Engineer: The target is a phosphate ABC transporter substrate-binding protein from Alteromonadaceae.

Target sequence: MTKSLAIIWLLFSVVFSTTSFHASALNAENSIAVVVHSDSAVQSLSKAEVIDLFMGRFTETSDGEVLIPLDYKSELNLKGEFYQTLVNRSLRQVNSYWSRLLFSGRAKAPVQVNSVANLGELFNGNQHYIAYVPMNAVSEEMKIVLVLE

Starting minibinder sequence: SFDAFNQEMINVFMEASNAEFSNPALSMRLFNEVEPMMDIYYKMAGELIQQQYEAGEITLAQKEQKEKESSEEEIRFKALAKQMKARVQRLLQ

Backbone model:
């Protein structure tokens, strides 16, 4: 009886371990990193703090650090995946939200960038920027503050 | 595509909004550009909803709800643009 339970436990552990390893490798390639400048005082952010910044609810972290969100004019697949993971909304729903919020005068639209390739120049110009990139596009100028899976 | 057109329209609207005080002439031109984009976009939305219904992808009740939501959004978005444009117009005078 005890040997059979140990074998079942070992089989569950092996399956769980291999599934986790395989999922981690795939997620690392397809994961979205929320990034700040490498010299930023911000070391990590919660998902709730990232939601608050990218949805225009706050301009600061809970610790009082000012962050300015960057967003893409075009990178539609990356944008769609980011907002779907972040707030469970389609890109169209997020765009509709912004049109209403801008009218109120209570928020500013994120600073617009053309593509992931343009972030490096912008990050060098302002250490208060926060953005999101594919994990494989994280550069030496960037520090990961949250990974979205 | 429909999603690409939506994003381009929103990009123009955001640029117009961000330019209101720093460059009101540019803001006015961009608001004038976005208004016909709204007409095109909501026509595309109505056509897409109709196609989904005809393909059996949505029920009649779902079609009517989507049309109501689209119409309410269009009215609200056009009113937004009109009011922001009027504010920019006063800055230019």
């Amino acid at each position: 009886m005890t040997k059979s339970l140990a074998i079942i436990w070992l089989l569950f552990s092996v399956v769980f371990s291999t599934t986790s390893f395989h999922a981690s490798a795939l997620n690392a390639e397809n994961s979205i990193a929320v990034v700040v400048h490498s010299d930023s005082a911000v070391q990590s952010l919660s998902k709730a703090e990232v939601i608050d910044l990218f949805m225009g609810r706050f301009t600061e972290t809970s610790d009082g650090e000012v962050l300015i969100p960057l967003d893409y004019k075009s990178e539609l697949n990356l944008k769609g995946e980011f907002y779907q993971t972040l707030v469970n909304r389609s890109l169209r729903q997020v765009n509709s939200y912004w049109s209403r919020l801008l009218f109120s005068g209570r928020a500013k639209a994120p600073v617009q960038v053309n593509s992931v390739a343009n972030l490096g120049e912008l990050f060098n110009g302002n250490q208060h920027y926060i953005a999101y990139v594919p994990m494989n596009a994280v550069s030496e100028e960037m520090k990961i503050v949250l990974v979205l899976e | 595509s429909f999603d690409a057109f939506n994003q381009e329209m929103i990009n123009v609207f955001m640029e117009a909004s961000n330019a209101e005080f720093s460059n009101p002439a540019l803001s006015m031109r961009l608001f004038n550009e976005v208004e016909p984009m709204m007409d095109i976009y909501y026509k595309m939305a109505g056509e897409l909803i109709q196609q989904q219904y005809e393909a059996g992808e949505i029920t009649l009740a779902q079609k009517e709800q989507k049309e109501k939501e689209s119409s309410e959004e269009e009215i609200r978005f056009k009113a937004l643009a009109k009011q922001m444009k009027a504010r920019v117009q006063r800055l230019l005078q």

Analyst: All structures and binding effects here are computed predictions, not laboratory measurements.

Engineer: Binder M14 rests against target W98, A109 and Q112, and binder L80 against target S99 and F103. With M14L and L80Y, would you call the candidate a stronger or weaker binder?

Analyst: Weaker, by prediction, so the starting design remains the parent. No reliable bound arrangement emerges, and neither replacement can be blamed alone.

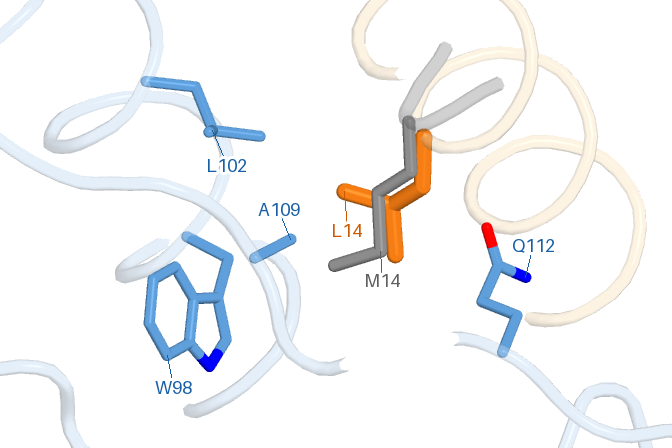
Binder M14L beside target W98, L102, A109 and Q112, with the old side chain gray, the new one orange and target residues blue. Here and below, any dashes link polar atoms that lie close in one sampled model; the text follows the consensus of the predictions, so the two can differ.

Engineer: Binder F77 lies against target S99. Is the interaction likely to be reinforced by F77H?

Analyst: No, it is predicted to stay much as it is, and the parent stands. Histidine hydrogen-bonds to target S96 and S99 and sits against S96, but those bonds may only repay the cost of taking polar groups out of water.

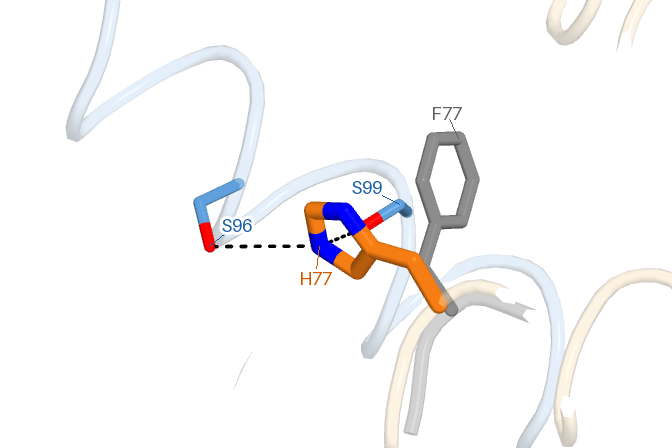
Binder F77H beside target S96 and S99.

Engineer: Binder Q7 contacts target L76 and hydrogen-bonds to target N95, while binder S17 grazes target L102. Tell me whether Q7E with S17N affects binding.

Analyst: It seems to: predicted binding weakens, and the candidate cannot be placed with confidence. Glutamate lacks glutamine's hydrogen-bond donor, which may matter to target N95, though S17N could also contribute.

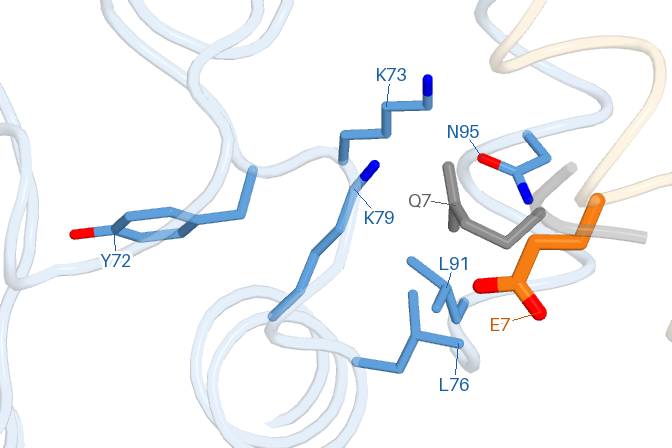
Binder Q7E among target residues including K73, L76 and N95.

Engineer: Binder A4 only brushes target L76. Assess whether A4L damages binding.

Analyst: It doesn't; modelled binding is stable. Leucine makes fuller contact with target L76, but that brings no evident advantage, so the parent keeps alanine.

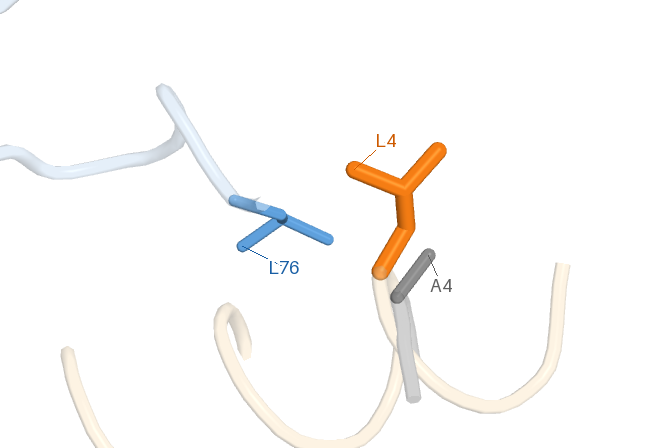
Binder A4L beside target L76.

Engineer: Binder Q7 meets target L76 and N95, and binder R76 lies against target R100, positive charge beside positive charge. How would you characterise the impact of Q7N with R76T on the bound state?

Analyst: It is predicted to be destabilised, with no dependable structure to inspect. Any relief of charge repulsion may be outweighed by asparagine's shorter reach or by the loss of arginine's packing.

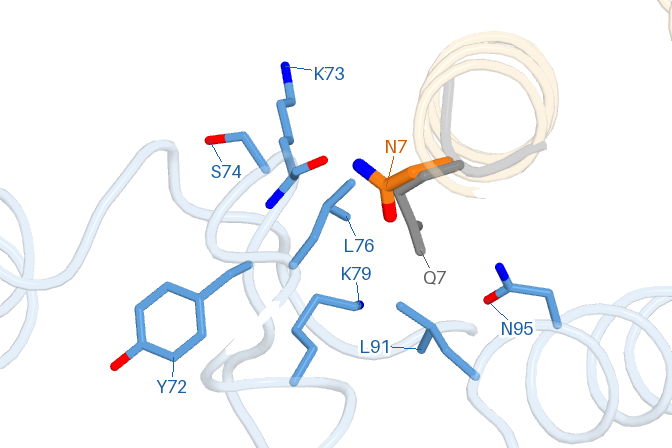
Binder Q7N, overlaid on the parent's pose, near target L76 and N95.

Engineer: Can Q7M alone, replacing that same binder glutamine beside target L76 and N95, be regarded as beneficial for engagement?

Analyst: No, it is computed to be detrimental, and the binder's placement is uncertain. Methionine is similar in length but has no amide. Since every candidate lacking binder Q7 fares worse, I infer that the site suits an amide at glutamine's reach.

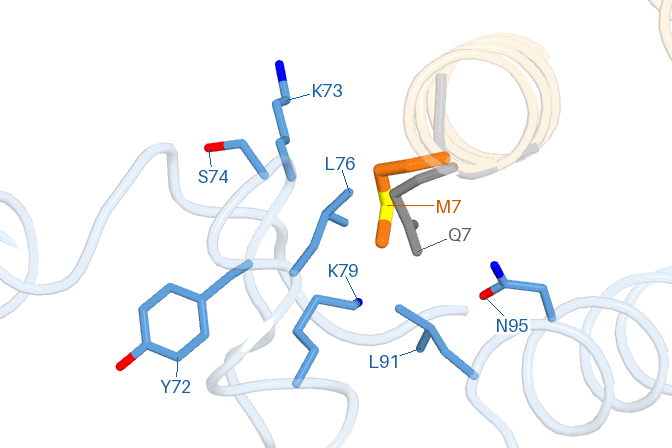
Binder Q7M, overlaid on the parent's pose, near target L76 and N95.

Engineer: Binder N18 skims target A109 and P110, and binder L80 leans on target S99 and F103. Would N18S with L80K make a stronger or weaker binder?

Analyst: Weaker, the prediction says, and it offers no trustworthy complex. Lysine may put a charge where target F103 prefers a nonpolar neighbour. Both candidates that replace binder L80 lose ground, but each carries a second replacement.

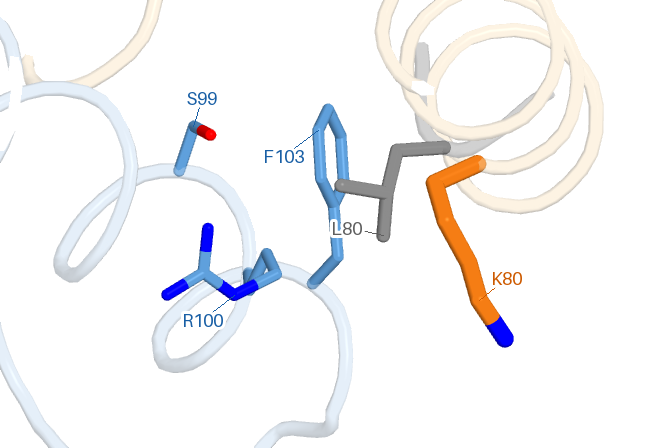
Binder L80K beside target S99, R100 and F103.

Engineer: Binder N18 has that faint contact with target A109 and P110, and binder Y41 just reaches target R92. Are N18V and Y41E likely to reinforce the interaction?

Analyst: No, it is expected to stay about level, so the parent is unchanged. Binder E41 forms a salt bridge with target R92, and binder V18 grazes target A109. However, binder F13 and M14 lose their packing against target L102 and A109 respectively, perhaps cancelling the gain.

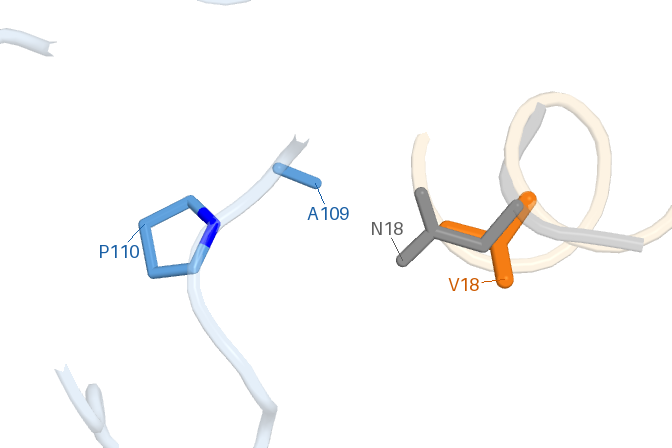
Binder N18V beside target A109 and P110.

Engineer: Binder F2 rests on target R92, while binder L48, in the second helix, has no consistent target contact. Tell me whether F2V with L48E affects binding.

Analyst: It seems to: predicted binding improves greatly, and this candidate becomes the parent. Binder V2 still contacts target R92, and binder E48 adds a salt bridge to it. Binder L80 also gains contact with target R100. Pairing the arginine's charge is a plausible cause, though this comparison cannot separate the two replacements.

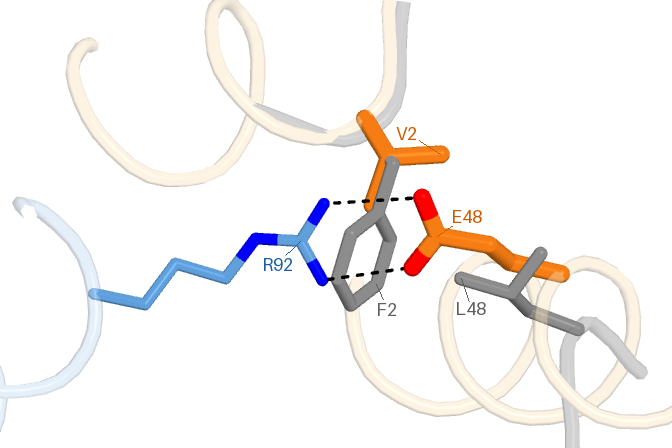
Binder F2V and L48E around target R92.

Engineer: Binder E48 now pairs with target R92. Assess whether E48Q damages binding.

Analyst: It does; binding suffers in the prediction. Glutamine offers target R92 a hydrogen bond in place of the salt bridge, and binder N6 loses its packing against that arginine. With the shape nearly unchanged, the negative charge appears to matter.

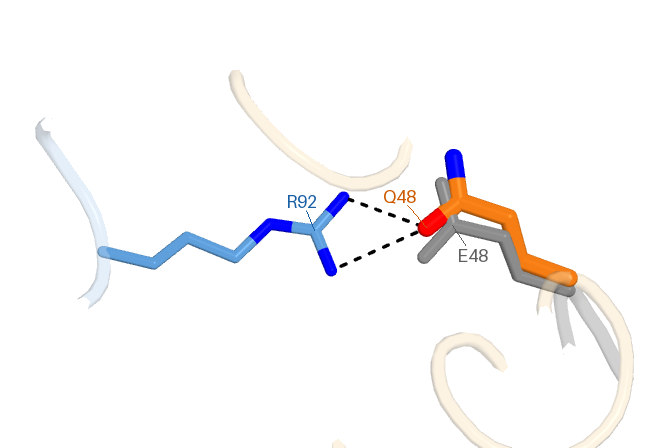
Binder E48Q beside target R92.

Engineer: Starting again from binder E48 and its salt bridge to target R92, how would you characterise the impact of E48D?

Analyst: The modelled bound state is destabilised, so glutamate stays. Aspartate keeps the salt bridge, yet binder N6 again loses contact with target R92. Charge alone seems insufficient: glutamate's extra carbon may let it pair with the arginine in a better geometry.

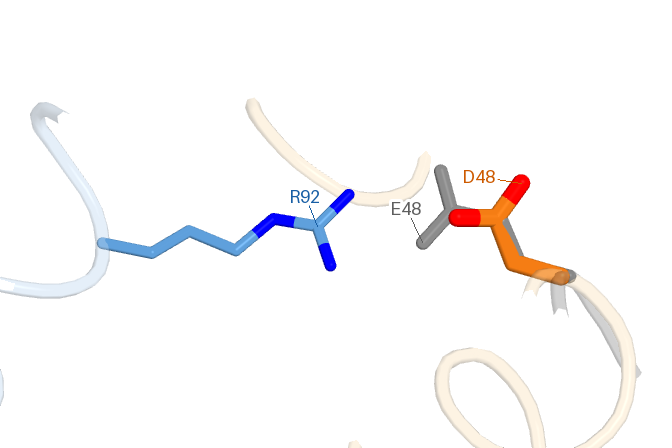
Binder E48D beside target R92.

Engineer: Binder F13, in the first helix, sits against target S99 and L102. Can F13L be regarded as beneficial?

Analyst: Yes, it is predicted to be beneficial, and it joins the parent. Leucine keeps both contacts and adds target F103. Binder I10, M14 and F31 gain packing against target W98, P110 and F103 respectively, although binder Q83 leaves target F103. The smaller side chain probably lets the nonpolar surfaces settle together more closely.

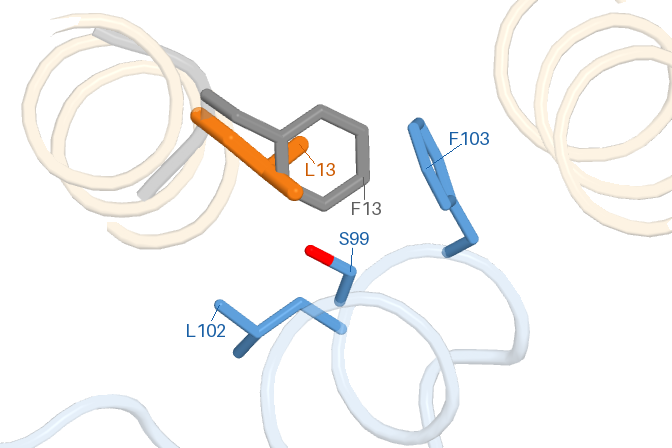
Binder F13L beside target S99, L102 and F103.

Engineer: Binder I10 nestles against target N95, W98 and S99. With I10F, would you call the result stronger or weaker?

Analyst: Weaker, as modelled. Phenylalanine retains target N95 and W98 but loses S99. Binder N11 loses its hydrogen bond to target Q112, and binder L13 and M14 come away from target L102 and W98 respectively. The ring seems too bulky, pushing neighbouring side chains off the target.

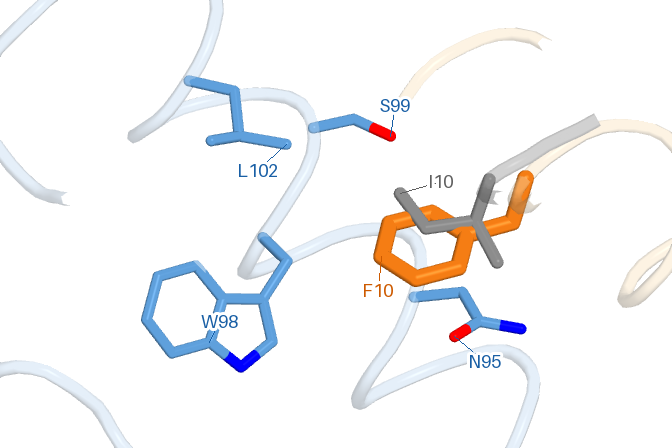
Binder I10F among target N95, W98, S99 and L102.

Engineer: Binder M14 touches target W98, L102, A109, P110 and Q112, and binder F77 touches target S96, S99 and R100. Is the interaction likely to be reinforced by M14V with F77L?

Analyst: Yes, the prediction has it reinforced, and both are carried forward. Valine keeps only target A109 and Q112, while leucine trades target S96 for F103. Binder N6 and Y41 stop packing against target R92. Leucine's fit beside target F103 may outweigh these losses, but neither replacement is tested alone.

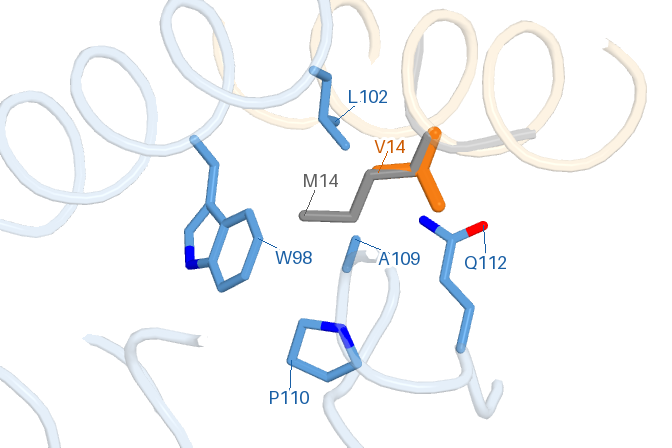
Binder M14V among target W98, L102, A109, P110 and Q112.

Engineer: Binder N6 hydrogen-bonds to target N95. Tell me whether N6Y affects binding.

Analyst: It seems to: computed binding weakens sharply. Tyrosine lies against target R92 and N95 without that hydrogen bond, and the binder shifts. New contacts appear, including binder Y41 and E73 with target R92, but binder V2 and D3 lose that arginine and binder I10 loses target W98. The large ring probably fits only by displacing a better arrangement.

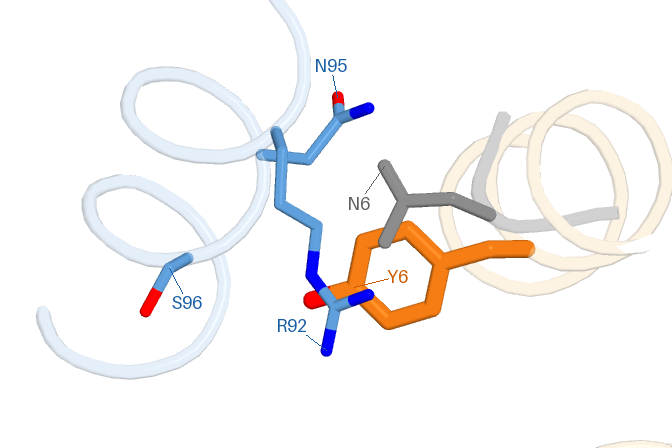
Binder N6Y beside target R92, N95 and S96.

Engineer: Binder D3 forms a salt bridge with target R92, and binder A81 sits against target F103. Assess whether D3A with A81L damages binding.

Analyst: It does; predicted binding suffers badly. Alanine gives up the salt bridge and merely brushes target L76, while leucine hardly meets target F103. Binder Y41 gains a hydrogen bond to target R92, but binder V2 loses that residue and binder I10 loses target W98 and S99. Lost charge, added bulk or both could be responsible.

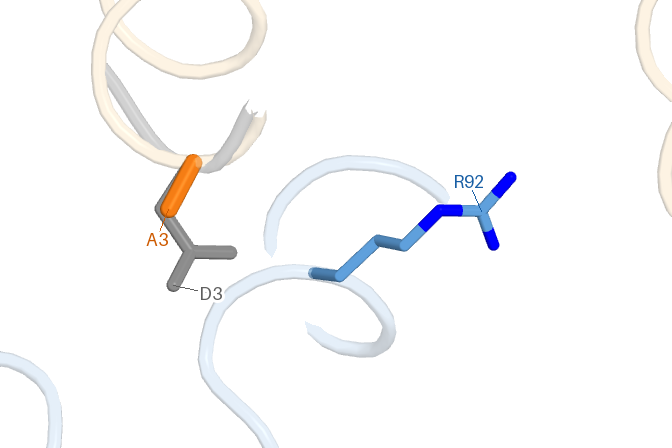
Binder D3A beside target R92.

Engineer: In the third helix, binder E73 hydrogen-bonds to target S96 and binder M84 contacts target F103. How would you characterise the impact of E73R with M84Q?

Analyst: The bound state is predicted to be strongly destabilised. Arginine scarcely reaches target S96, though glutamine still contacts target F103. Binder I10 loses target W98, and binder R87 loses its hydrogen bond to the backbone of target L102. Adding positive charge at an arginine-bearing surface may hurt, as may putting a polar amide against a nonpolar ring.

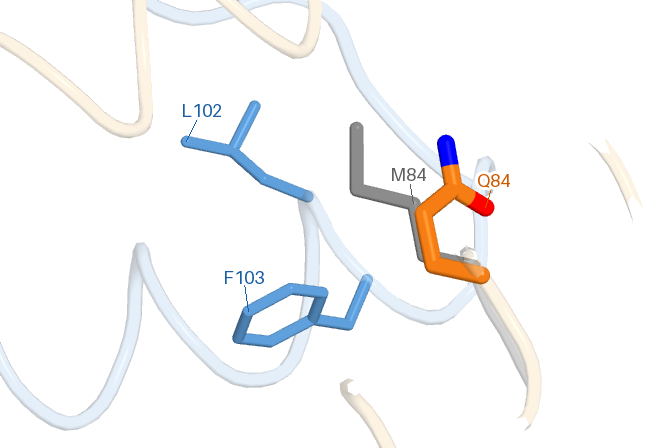
Binder M84Q beside target L102 and F103.

Engineer: Binder A4 makes only glancing contact with target L76. Can A4I be regarded as beneficial?

Analyst: No, it is expected to be inconsequential, and the parent stands. Isoleucine also just grazes target L76. Together with A4L, this suggests that extra nonpolar bulk here contributes little.

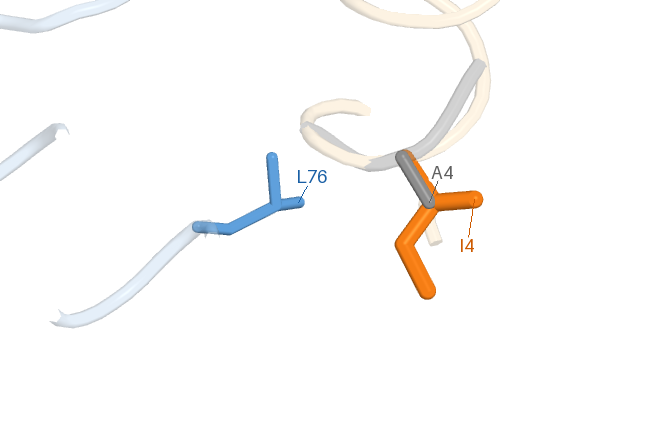
Binder A4I beside target L76.

Engineer: Which design comes out best overall?

Analyst: The one carrying F2V, F13L, M14V, L48E and F77L. It is predicted to bind far better than the starting design, with a confidently modelled interface.

Its sequence: SVDAFNQEMINVLVEASNAEFSNPALSMRLFNEVEPMMDIYYKMAGEEIQQQYEAGEITLAQKEQKEKESSEEEIRLKALAKQMKARVQRLLQ

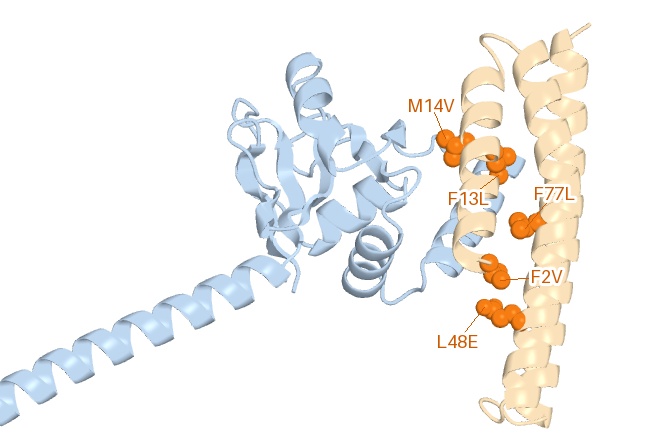
The whole final complex, with the target pale blue, the binder pale orange and side chains that differ from the start as orange spheres.

Engineer: What does this target want from a binder?

Analyst: The predictions favor acidic partners for target R92, supplied by binder D3 and E48. The evidence is clearest at binder position 48, where glutamate outperforms both neutral glutamine and shorter aspartate. They also favor the amides of binder N6 and Q7 for hydrogen bonds to target N95, and keeping binder E73 beside target S96.

Across target W98, L102, F103 and A109, they favor moderately sized aliphatic side chains: binder I10, L13, V14 and L77. Binder F31, M38, L80, A81 and M84 complete a nonpolar surround for target F103, while binder R87 hydrogen-bonds to the target backbone there.

They argue against aromatic rings at binder positions 6 and 10, and against replacing binder Q7. With less certainty, because the replacements come in pairs, they also discourage removing the acids at binder positions 3 and 73, or adding bulk or polarity around target F103.